# Side-chain swaps in a nanobody against a cupin domain

A proline sits midway along the site considered here, in a strand just ahead of a short threonine-glycine-threonine loop. The target is a cupin type-2 domain-containing protein from Pseudomonadota, and the binder is a nanobody.

Target sequence: MRPEYGVLVCRLLEHLPKPVATGFGTSIVEVVPGGAVDLHSHHEHELWVLISGSGLFEADGQTTPVTGTMLFYIAPHQMHAIRNTDPEISLNFLSMWWD

Starting nanobody: EVQLLESGGGEVQPGGSLRLSCAASGFTVSRAMMSWYRQAPGKQREWVSTILSGRPILYAESVKGRFTISRDNAKNTLYLQMSSLRAEDTAVYYCAAHLIGPNGLVIVAGANNAYWGQGTLVTVKP

A model of the two together, with the target as the first chain:
């Protein structure tokens, strides 16, 4: 995952008292007002679970509103993006990825 | 069996109004994330508006102030009231539903896991 304007990433397993070999990565991602995770892809499977906020999710050329309790599954090499369309409230989600 | 059937499309002059309807069966519209999408010729399908109980109604920036999404739970029907129509609003309009699980979870996977209607054509004349 790369840093982008308005995106803050906290990798959760690095904060455990001792290492855990899980076979997956996980992080909390904050997209500040007006920020975005730009369209990209990677080889991992990925899940995004909305914690708070709203926005627009894009995958496979299809836009889906982000609101309420939502889970997004992203397949290997699937192009995906998310944008925070709220002018005041951050968009927060849990990310998990694996091979 | 889930079905969505759009109606109310037609030809209209610029500045005119139309109301689209989406009759649903096999689920309750008040317990789903209901959306309108549209697809203009040669373009990708784009999101227009979403209604979900307990959340603010959402509109694409291009339609804010001109379109109003609503639903009638007794008729199990979703509506899109369109006003101040412009040529760029010409498209096939689709109703979509994402069903909500018992804990309120909406899952979006792959291309999509929504149910779609067949669409209704709106043409705004030059």
């Amino acid at each position: 995952m790369r840093p982008e304007y308005g995106v803050l990433v906290c990798r959760l397993l690095e904060h455990l008292p001792k290492p855990v070999a899980t076979g997956f990565g996980t992080s909390i991602v904050e997209v500040v007002p007006g920020g975005a995770v730009d369209l990209h892809s990677h080889h991992e499977h990925e899940l995004w679970v909305l914690i708070s906020g709203s926005g627009l999710f894009e995958a496979d050329g299809q836009t889906t509103p982000v609101t309420g309790t939502m889970l997004f599954y992203i397949a290997p090499h699937q192009m995906h993006a998310i944008r925070n369309t709220d002018p005041e409230i951050s968009l927060n989600f849990l990310s998990m990825w694996w091979d | 069996e889930v079905q969505l059937l759009e109606s109310g499309g037609g030809e209209v002059q610029p500045g005119g109004s139309l109301r689209l309807s989406c009759a649903a069966s096999g689920f309750t519209v008040s317990r789903a994330m209901m959306s309108w999408y549209r697809q203009a010729p040669g373009k990708q399908r784009e999101w227009v508006s979403t209604i979900l109980s307990g959340r603010p109604i959402l509109y694409a920036e291009s339609v804010k102030g001109r379109f109003t999404i609503s639903r009638d739970n007794a008729k199990n029907t979703l509506y899109l009231q369109m006003s101040s129509l412009r040529a760029e609003d010409t498209a096939v309009y689709y109703c979509a539903a994402h069903l909500i699980g018992p804990n309120g979870l909406v899952i979006v996977a792959g291309a999509n896991n929504a149910y779609w209607g067949q669409g209704t054509l709106v043409t705004v004349k030059p």

Every structure and outcome below reflects a computational prediction, with nothing measured at the bench. Numbering is sequential along each chain and follows no antibody scheme.

At the start, nanobody W47 and T50 rest on that proline, target P65. CDR2 meets the target's T67 to T69 loop, while CDR3 pairs backbone to backbone with target T69, L71 and Y73. Each variant is compared with the template, the best design so far.

## R to G at position 55

This CDR2 swap is predicted to impair binding and is dropped. R55 hydrogen-bonds to target T67 and lies against G68. Glycine has no side chain to do either, a plausible cause, though the variant cannot be placed reliably.

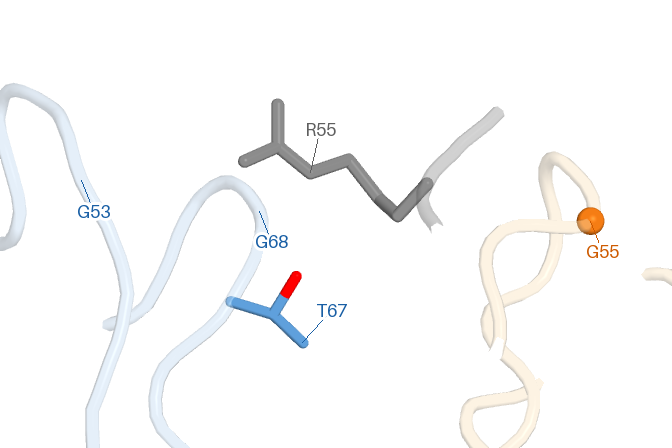
R (gray) to G (orange) at position 55, overlaid on the template's pose, with target G53, T67 and G68 in blue. In every panel, a dashed line is a polar contact in that particular model; some don't hold up in repeat predictions, and the text doesn't count them.

## L to R at position 52

Predicted binding improves, and this variant becomes the template. In CDR2, L52 only grazes target T67 and G68. Arginine settles against both and hydrogen-bonds to the backbone of T67 and T69. Its long reach and hydrogen-bond donors probably suit the loop's exposed carbonyls.

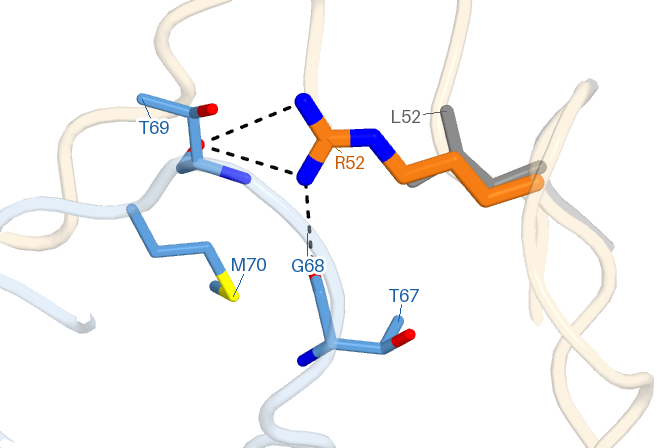
L to R at position 52, beside target T67 through M70.

## I to F at position 107

This CDR3 swap leaves predicted binding about the same, so the template stays. Isoleucine contacts target L71; phenylalanine also reaches Y73, but nanobody A109 loses its own contact there. The gain and loss may cancel.

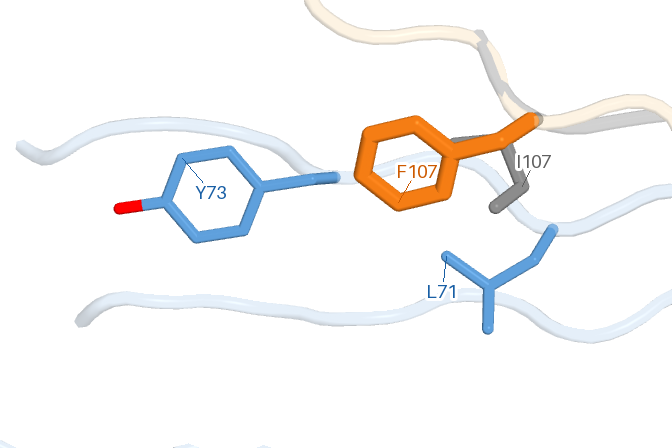
I to F at position 107, with target L71 and Y73.

## T to V at position 50

Little change in binding is predicted, and threonine is retained. These similarly shaped side chains both sit on target P65, suggesting that the hydroxyl is dispensable. Elsewhere, nanobody A111 meets target Q62, while nanobody L58 leaves target T67.

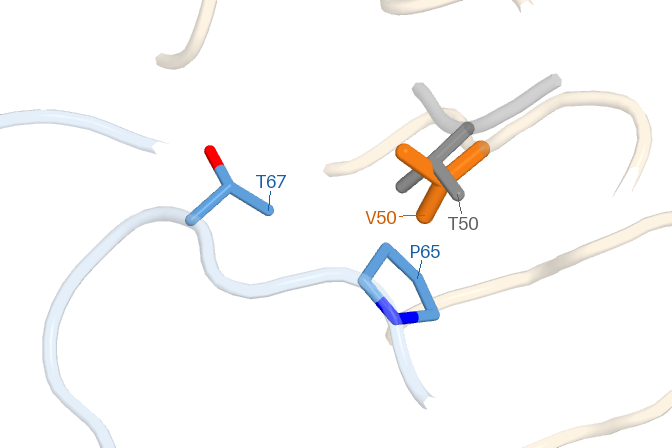
T to V at position 50, near target P65 and T67.

## T to H at position 50

Histidine is predicted to impair binding severely and is discarded. Threonine fits against target P65, whereas this variant has no dependable pose. The ring may be too large for the space.

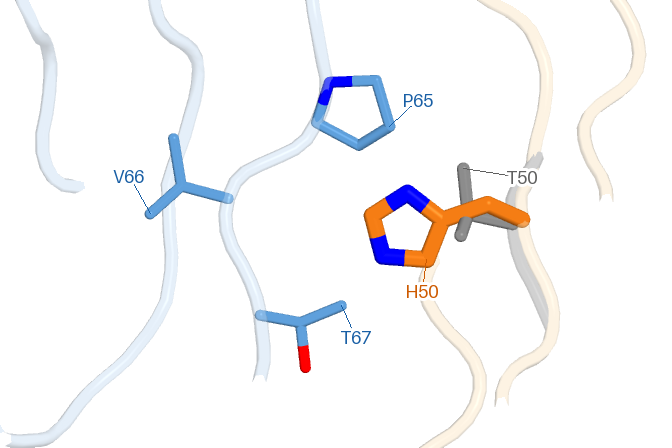
T to H at position 50, overlaid on the template's pose, with target P65, V66 and T67.

## R to S at position 52, R to Y at 55, I to L at 107

Together these swaps greatly impair predicted binding, and none is kept. S52 loses arginine's bonds to the target loop. Y55 preserves the contact with target G68 and adds hydrogen bonds to T69, while L107 still touches target L71. The new bonds apparently fail to compensate, though this variant cannot apportion the blame.

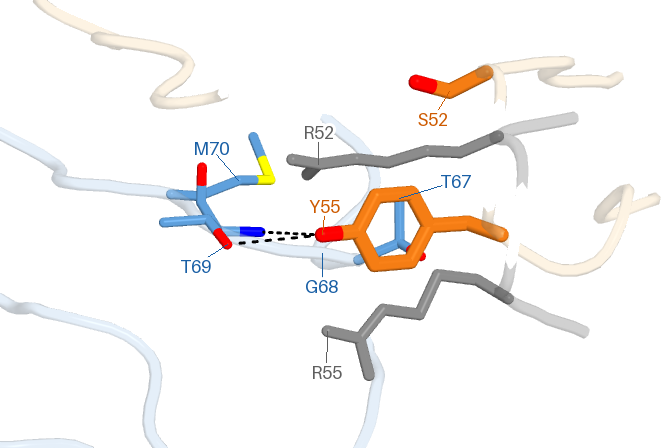
R to S at position 52 and R to Y at 55, along target T67 through M70.

## M to L at position 33

Modelled binding holds roughly level, and methionine stays. Either CDR1 side chain contacts target M70, so the two hydrophobic residues seem interchangeable here.

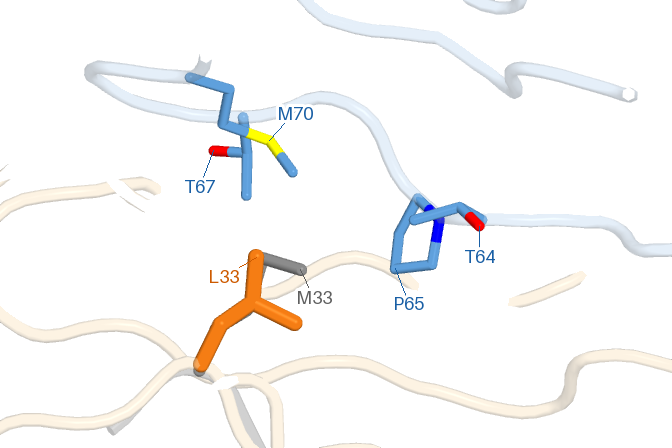
M to L at position 33, with target T64, P65, T67 and M70.

## R to S at position 52

On its own, this swap is predicted to impair binding, so R52 remains. Serine makes no lasting target contact, probably because it is too short. Nanobody R55 takes over the bonds to the backbone of target T67 and T69, yet seems an incomplete substitute. The loss is smaller than in the triple variant, implying that Y55, L107 or both add harm there.

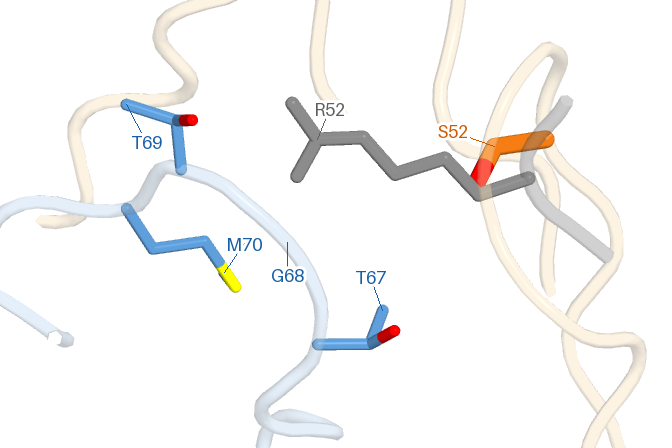
R to S at position 52, facing target T67 through M70.

## S to N at position 30, R to L at 52, R to K at 55

This combination impairs predicted binding and is set aside. Position 30 has no stable target contact before or after, and K55 touches target G68 as arginine does. L52 gives up the bonds to the target backbone. That reversal is the likeliest cause, given the earlier single swap at 52.

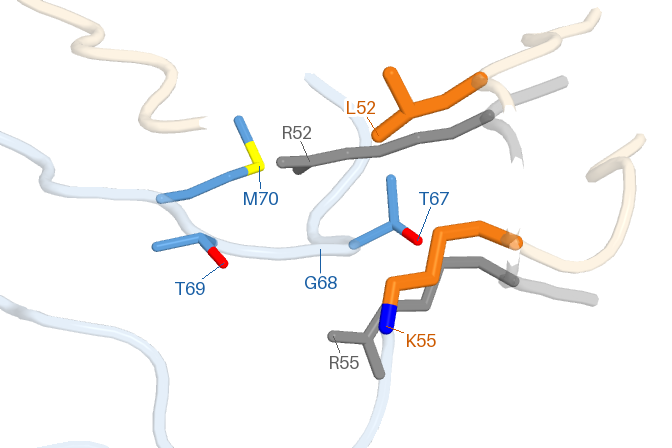
R to L at position 52 and R to K at 55, beside target T67 through M70.

## H to P at position 98

Proline is predicted to impair binding and is not adopted. H98 merely brushes target T64, and P98 has no steady partner. Farther along CDR3, I107 and A109 lose target L71 and Y73, while G110 and A111 find new contacts. Proline's constrained backbone may be reshaping the loop.

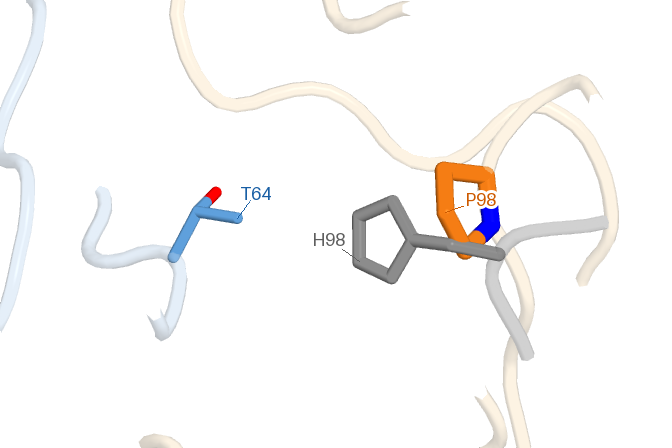
H to P at position 98, near target T64.

## V to N at position 108

Predicted binding is impaired, so valine stays. V108 nestles against target T64 and F72 and pairs with the backbone of L71 and Y73. Asparagine keeps only the L71 bond, and nanobody A109 shifts from target Y73 to M70 and L71. A polar amide probably suits this largely hydrophobic spot poorly, unsettling the strand pairing.

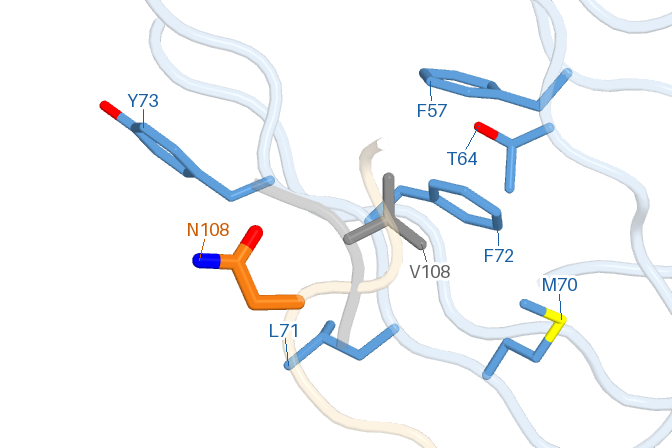
V to N at position 108, with target T64, L71, F72 and Y73.

## L to Y at position 58, L to F at 105, I to N at 107

The three swaps are about neutral for predicted binding, and the template stands. Y58 keeps leucine's contacts with target S54 and T67. F105 adds target V49 to T69, M70 and L71, while N107 nearly loses target L71. Gains may offset losses, or these positions may simply be tolerant.

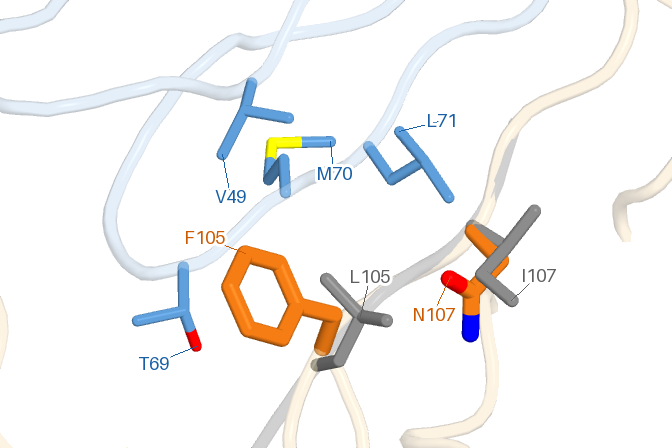
L to F at position 105 and I to N at 107, with target V49, T69, M70 and L71.

## T to W at position 50

Tryptophan is predicted to impair binding sharply and is rejected. Threonine's fit on target P65 gives way to an uncertain pose. With valine tolerated and both rings disfavored, a size limit is the simplest inference.

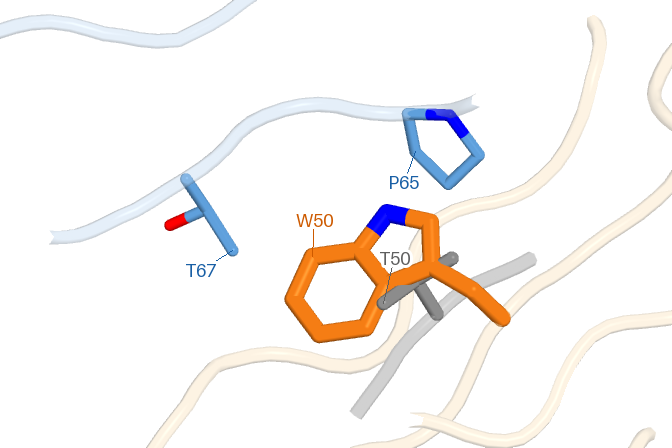
T to W at position 50, beside target P65 and T67.

## A to G at position 111

This CDR3 swap is predicted to improve binding and enters the template. Alanine has no consistent contact, whereas glycine skims target F57, A59, Q62, T64 and Q78. Nanobody V108 now reaches target F57, and nanobody N112 contacts target Q62 and bonds to the T63 backbone. Losing a methyl group, or gaining backbone freedom, may let the loop settle closer.

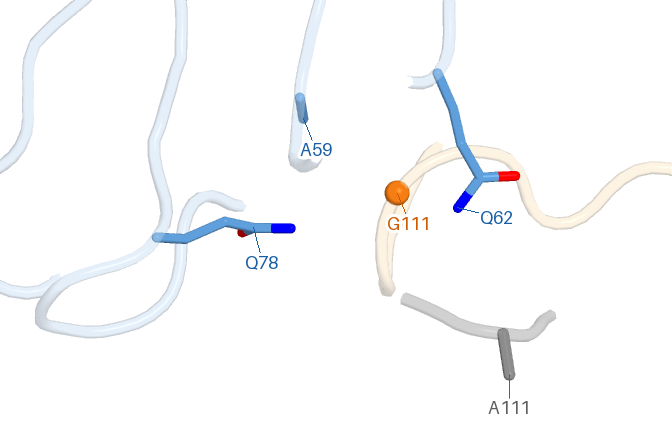
A to G at position 111, with the earlier binder overlaid on the new pose near target A59, Q62 and Q78.

## L to I at position 58, V to N at 106, I to L at 107

Predicted binding is heavily impaired, and the template is unchanged. I58 keeps target T67 but loses S54. N106 holds target M70 and L71 but loses valine's backbone bond to T69, and L107 stays on target L71. Nanobody N112 also loses its bond to target T63. Frayed backbone pairing could explain the result, but no swap is isolated.

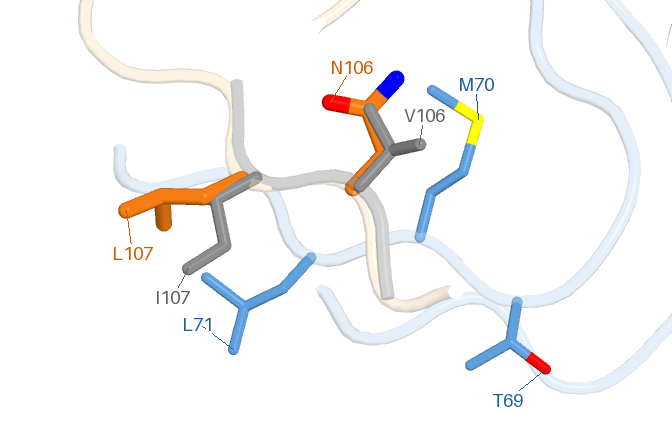
V to N at position 106 and I to L at 107, along target T69, M70 and L71.

## R to E at position 55, I to V at 107, A to I at 109

This set is predicted to improve binding, and all three swaps join the template. E55 and V107 keep the existing contacts with target G68 and L71, respectively. I109 touches target Y73 more lightly than alanine does, and nanobody M33 gains target P65. These small shifts do not explain the improvement, and no single swap can be credited.

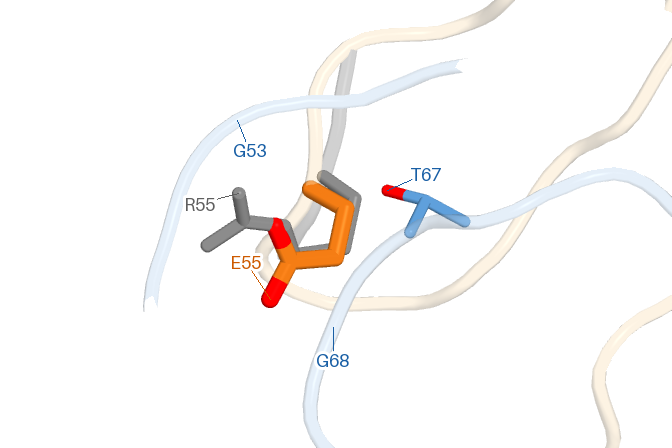
R to E at position 55, with target G53, T67 and G68.

## The resulting nanobody

The best design carries R52, E55, V107, I109 and G111. It is predicted to bind far better than the start, with a confidently modelled interface.

Final sequence: EVQLLESGGGEVQPGGSLRLSCAASGFTVSRAMMSWYRQAPGKQREWVSTIRSGEPILYAESVKGRFTISRDNAKNTLYLQMSSLRAEDTAVYYCAAHLIGPNGLVVVIGGNNAYWGQGTLVTVKP

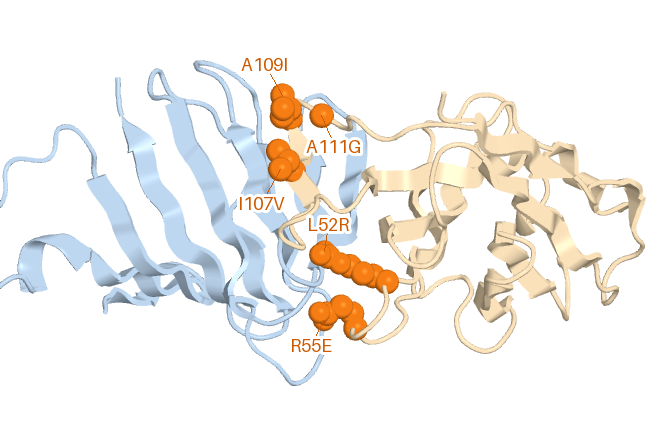
The whole complex, with the target pale blue, the nanobody pale orange and side chains that differ from the start as orange spheres.

## What this target wants from a binder

The predictions favor a CDR3 that pairs with the backbone of target T69, L71 and Y73 through nanobody V106 and V108, whose hydrophobic side chains cover target M70 and F72. They also favor glycine over alanine at 111, arginine at 52 to bond with the target loop, and a compact threonine or valine at 50 against target P65. The framework contributes too: W47 covers target L56, T63 and P65, while nanobody Y37 and R45 hydrogen-bond to target T63 and Q62.

Nanobody position 33 accepts methionine or leucine, 107 accepts several hydrophobic residues, and 55 need not be positive in a design carrying R52. The predictions argue against rings at 50, serine or leucine at 52, proline at 98 and asparagine at 108. Glycine at 55 is disfavored in the starting background, and asparagine at 106 is suspect, though seen only in combination.